Biochemist: A phenylalanine on a loop, offering its aromatic ring to a partner, marks this site on an ABC transporter ATP-binding protein from Actinomycetes.

The target sequence is MPLTRQTTGVATVTTSPASGTRADDADDADEADDCTVAVAARATDLTKVYGQGETRVVALDGVSITFRKGEFTAIMGPSGSGKSTLMHCMAGLDAVTAGSARLGDTELSVLKDKQLTRLRRDKVGFVFQAFNLLPTLTAAENITLPMDIAGRKPDRLWLEKVIETVGLAGRLSHRPAQLSGGQQQRVAVARALATRPEIIFADEPTGNLDSQSSAEILGFLRNSVREMGQTVVMVTHDPVAASYADRVVFLADGRIVDELESPTAEAVLERIRRFSTGSSHG

The starting minibinder, 65 residues long, is MKEFKEYFGKFPDYKKERNLYAQLYRIYARESDDDEEDDSEEDKRIKKKLLNILKKALQDFIKNQ

A model of the two together, with the target as the first chain:
């Protein structure tokens, strides 16, 4: 019984035919035996270069990675590793230089700025390092802001589910000043979810938060994945934050250098230390 | 982004609020003005509506100082 078709974040491993025939109609990803695996986003040989001539910087150097639907993925690496650049390219905030970046079935590298903006409005949720709530709006008004500016009706059943999930039902009329730091970020995460995005990108979402607020936000992000089927990609420097993910992908010098399933903070920290001490002037 | 900078540039003491509003504007409206002629009426309406919401938010923030 070939139960070996499971894959995690890489091309499907082909079962070797032991009976003397290679059934490779394709490369090692024969059959793409994870054809039942839904993909939310994919980078293929993704390259991003800033500057020209003497100021040229290769921020991403041929990055290939798949973000599975309903999975929480953390992207980690030292400062300058390209992790924020990867997120920004995948979110349609930065143009790619070469390779492919896809959200669902949409190839971002061939889209004009207008098309990218529309894609961000329709398919992408964002959670930022700061709360980024409008302080004079209530929690409810902040949550529906993206739909209000687009003139779109909220999906009422979805919005009710989002509000229940963030635990803010009794606080929808409150303004940010009346909310704890963790509650403010829950409002920000709810705002990201409100449009029913295909994927949420969280850029250092706990980078400016105390430990209590961090745990609240990371727990909420994880619950949105497990209870609502959301797809989340988080960039972080923090091994504790990364341990909330289903897997961690490590970047160094614009390249994927490792991957860790079911991470613990200790395992993440050990992997980061290995790459930091392995660089030339460590 | 030109209209954003013209209005919010009048409020130099509110850089943190301006930066917050700029990030929201970048996400939900258009970052570049290069293709203004190609904007649909829907895109123009979205930009104007968002800008007005952000202007009101700043005005209310100042009033509540």
């Amino acid at each position: 019984m070939p139960l070996t078709r499971q894959t995690t974040g890489v091309a499907t491993v082909t079962t070797s035919p032991a009976s003397g025939t290679r059934a490779d109609d394709a490369d090692d990803a024969d059959e793409a035996d994870d054809c039942t695996v839904a993909v939310a986003a994919r980078a293929t040989d993704l390259t991003k270069v800033y500057g020209q001539g003497e100021t040229r910087v290769v921020a991403l150097d041929g990055v290939s990675i798949t973000f599975r639907k309903g999975e929480f993925t953390a992207i980690m690496g030292p400062s300058g590793s390209g992790k924020s650049t990867l997120m920004h390219c995948m979110a349609g905030l930065d143009a790619v230089t070469a390779g492919s970046a896809r959200l669902g079935d949409t190839e971002l590298s061939v889209l004009k700025d207008k098309q990218l903006t529309r894609l961000r409005r329709d398919k992408v949720g964002f959670v930022f390092q700061a709360f980024n709530l409008l302080p004079t709006l209530t929690a409810a008004e902040n949550i529906t802001l993206p739909m209000d500016i687009a003139g779109r009706k909220p999906d009422r059943l979805w919005l009710e589910k989002v509000i229940e999930t963030v635990g803010l039902a009794g606080r929808l009329s409150h303004r940010p000043a009346q909310l704890s730091g963790g509650q403010q970020q829950r409002v920000a995460v709810a705002r990201a979810l409100a449009t029913r995005p295909e994927i949420i990108f969280a850029d250092e979402p706990t980078g400016n938060l105390d430990s209590q607020s961090s745990a609240e936000i990371l727990g909420f992000l994880r619950n949105s994945v497990r209870e609502m089927g959301q797809t989340v990609v988080m960039v972080t420097h923090d091994p504790v934050a990364a341990s909330y993910a289903d897997r961690v992908v490590f970047l160094a010098d614009g390249r994927i250098v490792d991957e860790l399933e079911s991470p613990t903070a200790e395992a993440v920290l050990e992997r980061i230390r290995r790459f930091s001490t392995g660089s030339s002037h460590g | 982004m030109k209209e954003f900078k013209e209005y919010f540039g009048k409020f130099p003491d509110y850089k943190k609020e301006r930066n917050l509003y700029a990030q929201l504007y970048r996400i939900y409206a258009r970052e570049s003005d290069d293709d203004e002629e190609d904007d649909s009426e829907e895109d123009k309406r979205i930009k104007k509506k968002l800008l007005n919401i952000l202007k009101k938010a700043l005005q209310d923030f100042i009033k509540n100082q």

How does it sit on the target?

Structural biologist: Every structure and every effect on binding here is computed, not measured, and reflects how a prediction rates the interface. The binder's second helix lies across that phenylalanine, target F128, and reaches target F126 and L134. A loop passes target K114, and the third helix runs by target R121, I149 and T136.

Biochemist: The starting design is the incumbent, then. What about S to T at position 40, in the loop, with D to N at position 43, in the third helix?

Structural biologist: The mutant ranks about the same, so the incumbent stays. Position 40 has no steady contact either way. Binder D43 forms a salt bridge with target R121, whereas neutral asparagine only grazes target K114 and R121. Binder R30 also leaves target K114, but binder R26 gains a salt bridge to target D94, which may compensate.

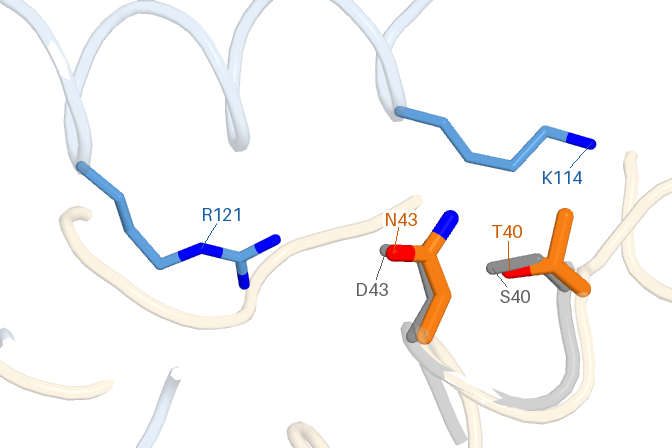
D to N at position 43 and S to T at position 40, with old side chains gray, new ones orange, and target K114 and R121 blue. These views use one predicted model apiece and draw its polar contacts as dashes; the text follows the consensus of the predictions, so the two can differ.

Biochemist: And Y to Q at position 28, in the second helix?

Structural biologist: That is predicted to weaken binding greatly. The tyrosine rests against target P146 and makes a backbone hydrogen bond with target R121. The mutant cannot be placed confidently, so I can only infer that glutamine is a poor substitute for the ring's broad surface.

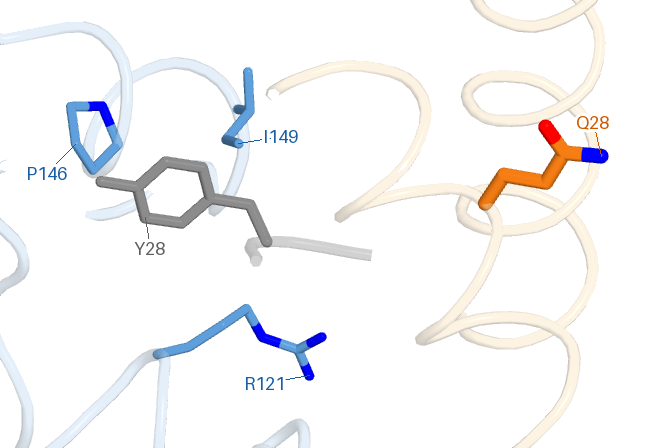
Y to Q at position 28, overlaid on the incumbent's pose, with target R121, P146 and I149.

Biochemist: What about Y to H at position 21 with L to K at position 54?

Structural biologist: It ranks far lower. The original residues converge on target L134 from the second and third helices, and the mutant has no reliable pose. Polar side chains probably suit that leucine badly, though either replacement could be responsible.

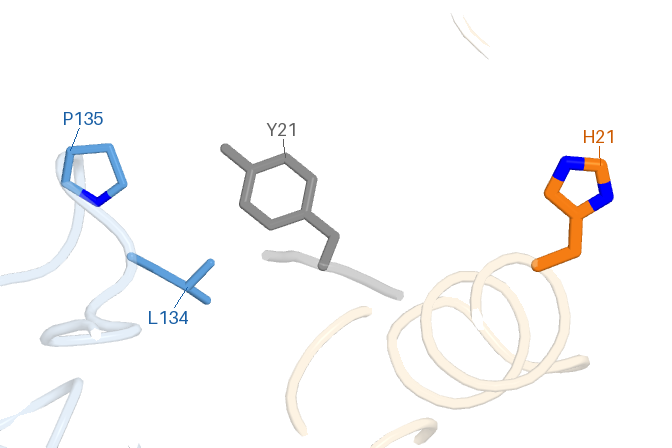
Y to H at position 21, overlaid on the incumbent's pose, with target L134 and P135.

Biochemist: Suppose we combine S to Y at position 32, K to L at position 49 and N to G at position 64.

Structural biologist: The calculation strongly disfavors that. Binder S32 brushes target D113 from the loop. In the third helix, K49 hydrogen-bonds to the backbone of target D148, while N64 has no steady partner. Leucine cannot make that bond, but with the mutant's placement uncertain, no single cause stands out.

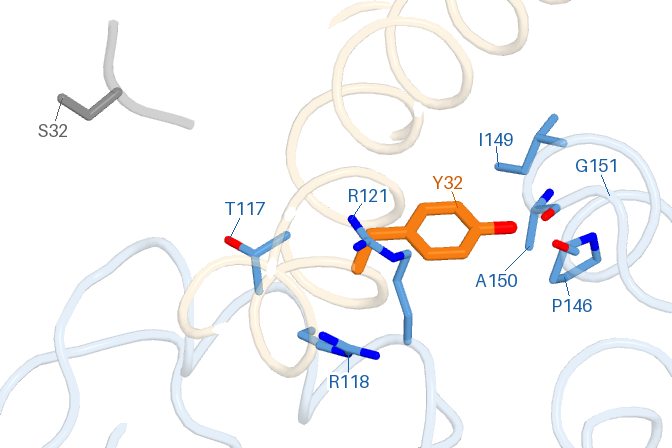
S to Y at position 32, overlaid on the incumbent's pose, with target T117, R121, P146 and I149.

Biochemist: How about Q to F at position 23 and L to G at position 24, both in the second helix?

Structural biologist: They are expected to hurt badly, and no trustworthy pose emerges. Binder Q23 touches target F128 and hydrogen-bonds to target N132, while binder L24 covers target L134. Phenylalanine lacks the hydrogen-bonding amide, and glycine removes packing and tends to loosen helices. Any of these could matter.

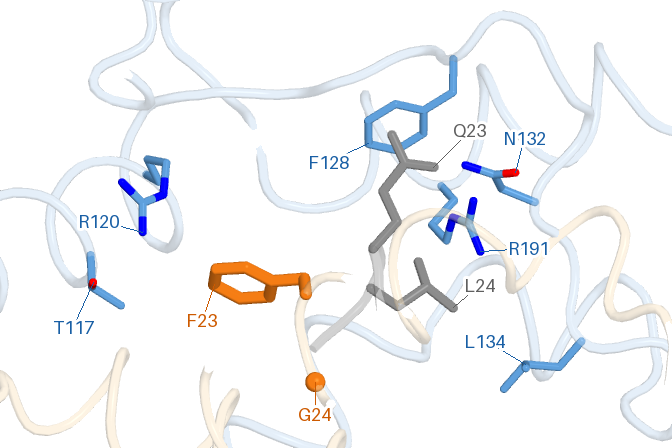
Q to F at position 23 and L to G at position 24, overlaid on the incumbent's pose, with target F128, N132 and L134.

Biochemist: In the same helix, what does I to F at position 27 do?

Structural biologist: It ranks higher and becomes the incumbent. Isoleucine contacts target F126 and F128. Phenylalanine keeps target F126, reaches target L93, R120 and V124, and adds a backbone hydrogen bond with that arginine. The ring seems to fill this largely hydrophobic patch more fully. Meanwhile, binder R30 gains a salt bridge to target D113, and binder Q23 loses touch with target F128.

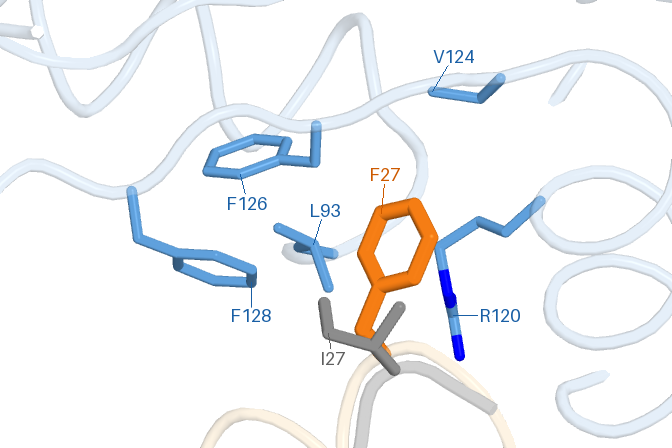
I to F at position 27, with target L93, R120, V124, F126 and F128.

Biochemist: What of Y to R at position 28, E to Y at position 31 and S to F at position 32?

Structural biologist: That mutant ranks far worse, with no dependable placement. In the incumbent, Y28 lies against target P146 and I149, E31 skims target D113, and S32 makes a backbone hydrogen bond with that aspartate. Losing the ring at 28 would fit the glutamine result, but the bulky loop replacements may contribute.

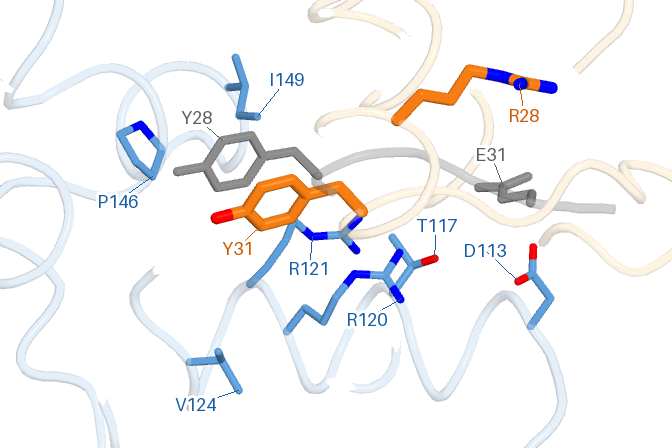
Y to R at position 28 and E to Y at position 31, overlaid on the incumbent's pose, with target D113, R121, P146 and I149.

Biochemist: And D to Q at position 43 alone?

Structural biologist: It is predicted to weaken binding. Binder D43 now pairs with target R118 and R121, whereas glutamine just leans on target K114. The bridge from binder R30 to target D113 also disappears. Negative charge seems useful here, although the asparagine mutant suggests that its loss can be absorbed in some settings.

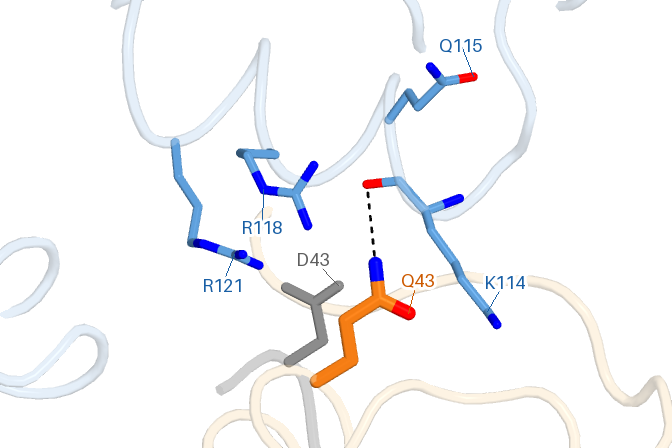
D to Q at position 43, with target K114, Q115, R118 and R121.

Biochemist: Take L to R at position 20, in the second helix, with D to Y at position 60, in the third.

Structural biologist: This ranks far higher, and both replacements enter the incumbent. Binder L20 touches target N132 and L133, whereas arginine lies along target A130 and N132, with a backbone hydrogen bond to the latter. Tyrosine keeps the aspartate's contact with target T136 and adds target P135, plausibly because aromatic rings sit well against proline. Binder Q23 and L24 also pick up target F128, and binder A57 meets target P135. Neither replacement can take the credit alone.

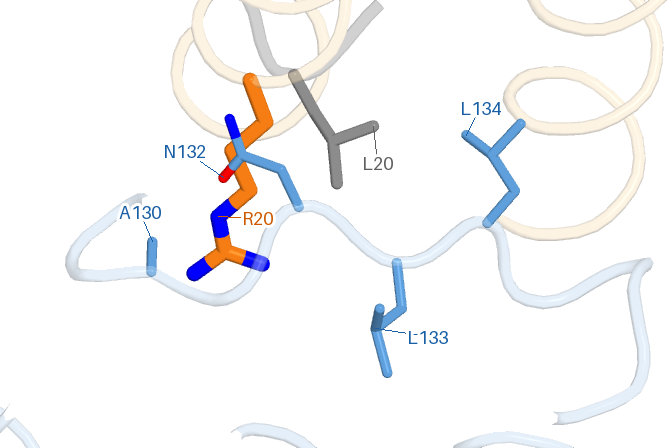
L to R at position 20, with target A130, N132, L133 and L134.

Biochemist: What happens with F to L at position 27 and A to P at position 57?

Structural biologist: Predicted binding weakens sharply, and the pose is unresolved. Leucine may underfill the space that binder F27 occupies by target L93, V124 and F126. Proline may distort the third helix where alanine meets target P135.

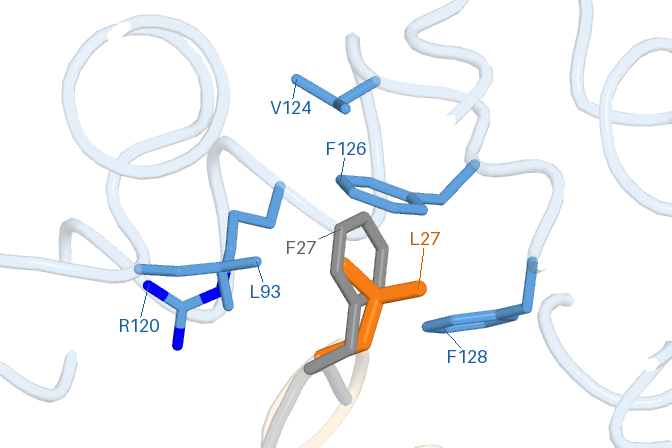
F to L at position 27, with target L93, R120, V124, F126 and F128.

Biochemist: And R to G at position 20, E to D at position 31 and A to R at position 57?

Structural biologist: Together they rank much lower, without a convincing pose. Glycine removes the side chain lying along target A130 and N132, aspartate shortens a loop residue that now has a backbone hydrogen bond with target D113, and arginine might crowd target P135. Their effects cannot be separated.

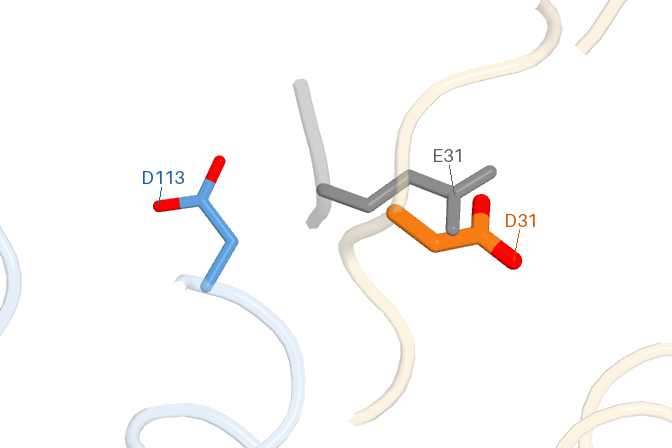
E to D at position 31, with target D113.

Biochemist: What about E to L at position 31 by itself?

Structural biologist: It is strongly disfavored. The binder adopts a different pose, with leucine against target R120, R121 and P146 in place of the backbone bond to target D113. A greasy side chain here may encourage a competing arrangement, so new contacts need not mean a better interface.

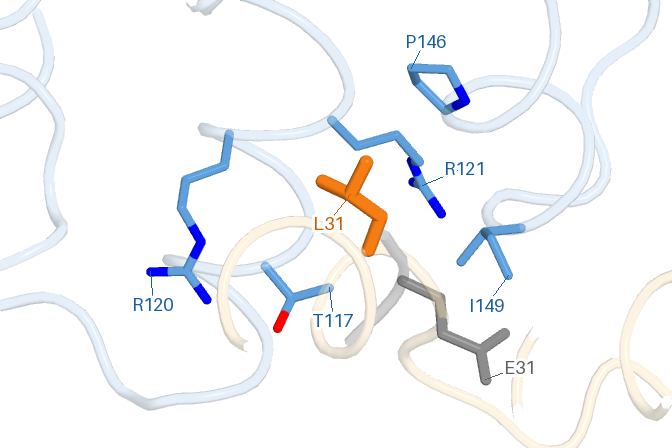
E to L at position 31, with the incumbent overlaid on the mutant's pose beside target R120, R121 and P146.

Biochemist: How does K to R at position 49 fare?

Structural biologist: It ranks lower. Both side chains touch target I149, but the hydrogen bond moves from the backbone of target D148 to that of I149. The charge is unchanged, and the contacts do not clearly explain the drop.

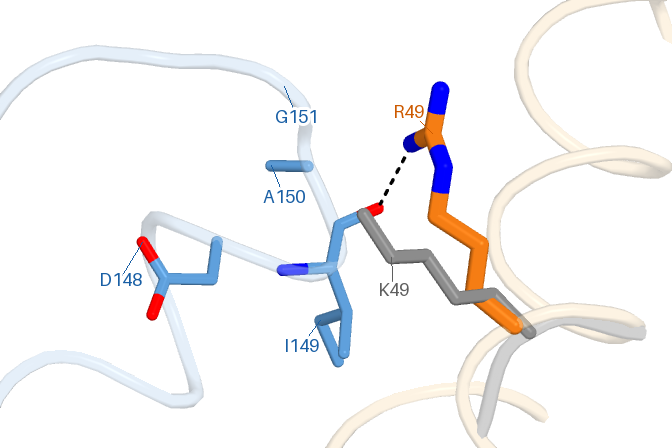
K to R at position 49, with target D148, I149, A150 and G151.

Biochemist: Consider R to G at position 30 and D to N at position 38, in the loop, plus F to V at position 61, in the third helix.

Structural biologist: The calculation favors this mutant, which becomes the incumbent. Binder R30 by now only skirts target D113, T117 and R120, as does glycine. Position 38 keeps its backbone hydrogen bond with target K114, and valine grazes target P135 where phenylalanine has no steady contact. Elsewhere, binder S32 settles against target D113, and binder D39 gains a salt bridge to target K114. The loop may be better seated, but no replacement is isolated.

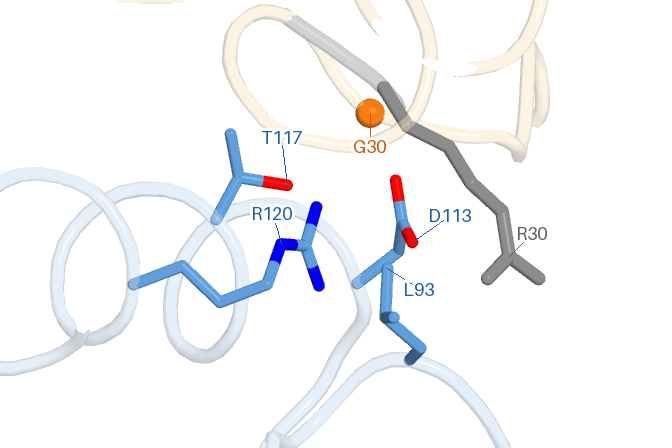
R to G at position 30, with target L93, D113, T117 and R120.

Biochemist: And F to W at position 27 with D to T at position 43?

Structural biologist: That pair is expected to hurt greatly, so the incumbent stays. Tryptophan retains the phenylalanine's contacts and adds target A91 and F128. Threonine, however, gives up the salt bridges to target R118 and R121 and hardly reaches target G151. Binder D39 also loses target K114, and binder I46 loses target R121. Lost charge pairing is a plausible cause, but tryptophan could also be too large.

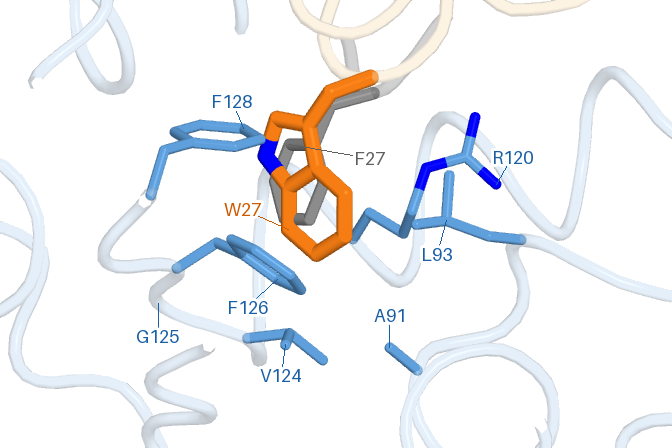
F to W at position 27, with target A91, L93, R120, V124, F126 and F128.

Biochemist: Which design ranks best overall?

Structural biologist: The one carrying R20, F27, G30, N38, Y60 and V61. It ranks far above the start, with a confidently predicted interface.

Its sequence is MKEFKEYFGKFPDYKKERNRYAQLYRFYAGESDDDEENDSEEDKRIKKKLLNILKKALQYVIKNQ

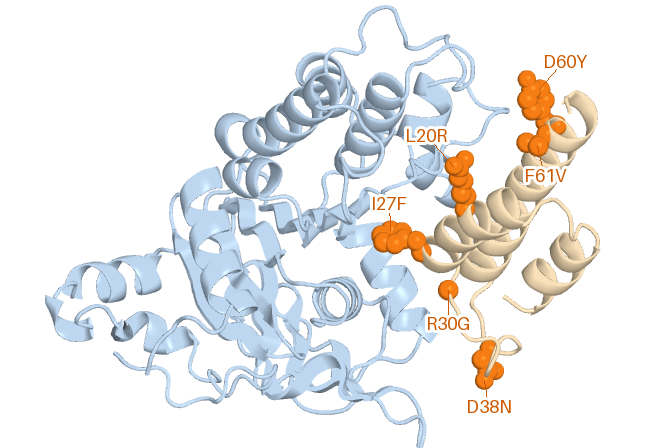
The whole final complex, with the target pale blue, the binder pale orange, and side chains that differ from the start as orange spheres.

Biochemist: So what does this target want from a binder?

Structural biologist: The predictions favor a hydrophobic center: phenylalanine at binder position 27 against target L93, V124 and F126, and tyrosine at 28 against target P146 and I149. Single replacements support both. Combined ones suggest keeping binder Y21, L24 and L54 around target L134, Q23 and R20 by target N132, and a small A57 and aromatic Y60 at target P135.

Around that center, they favor acidic binder residues at 43 and 39, facing target R118, R121 and K114, along with lysine at 49 by target D148 and glutamate at 31 by target D113. They disfavor glutamine at 28 or 43, leucine at 31 and arginine at 49. Less certainly, they argue against polar replacements around target L134, and against glycine or proline where the binder's helices meet the target.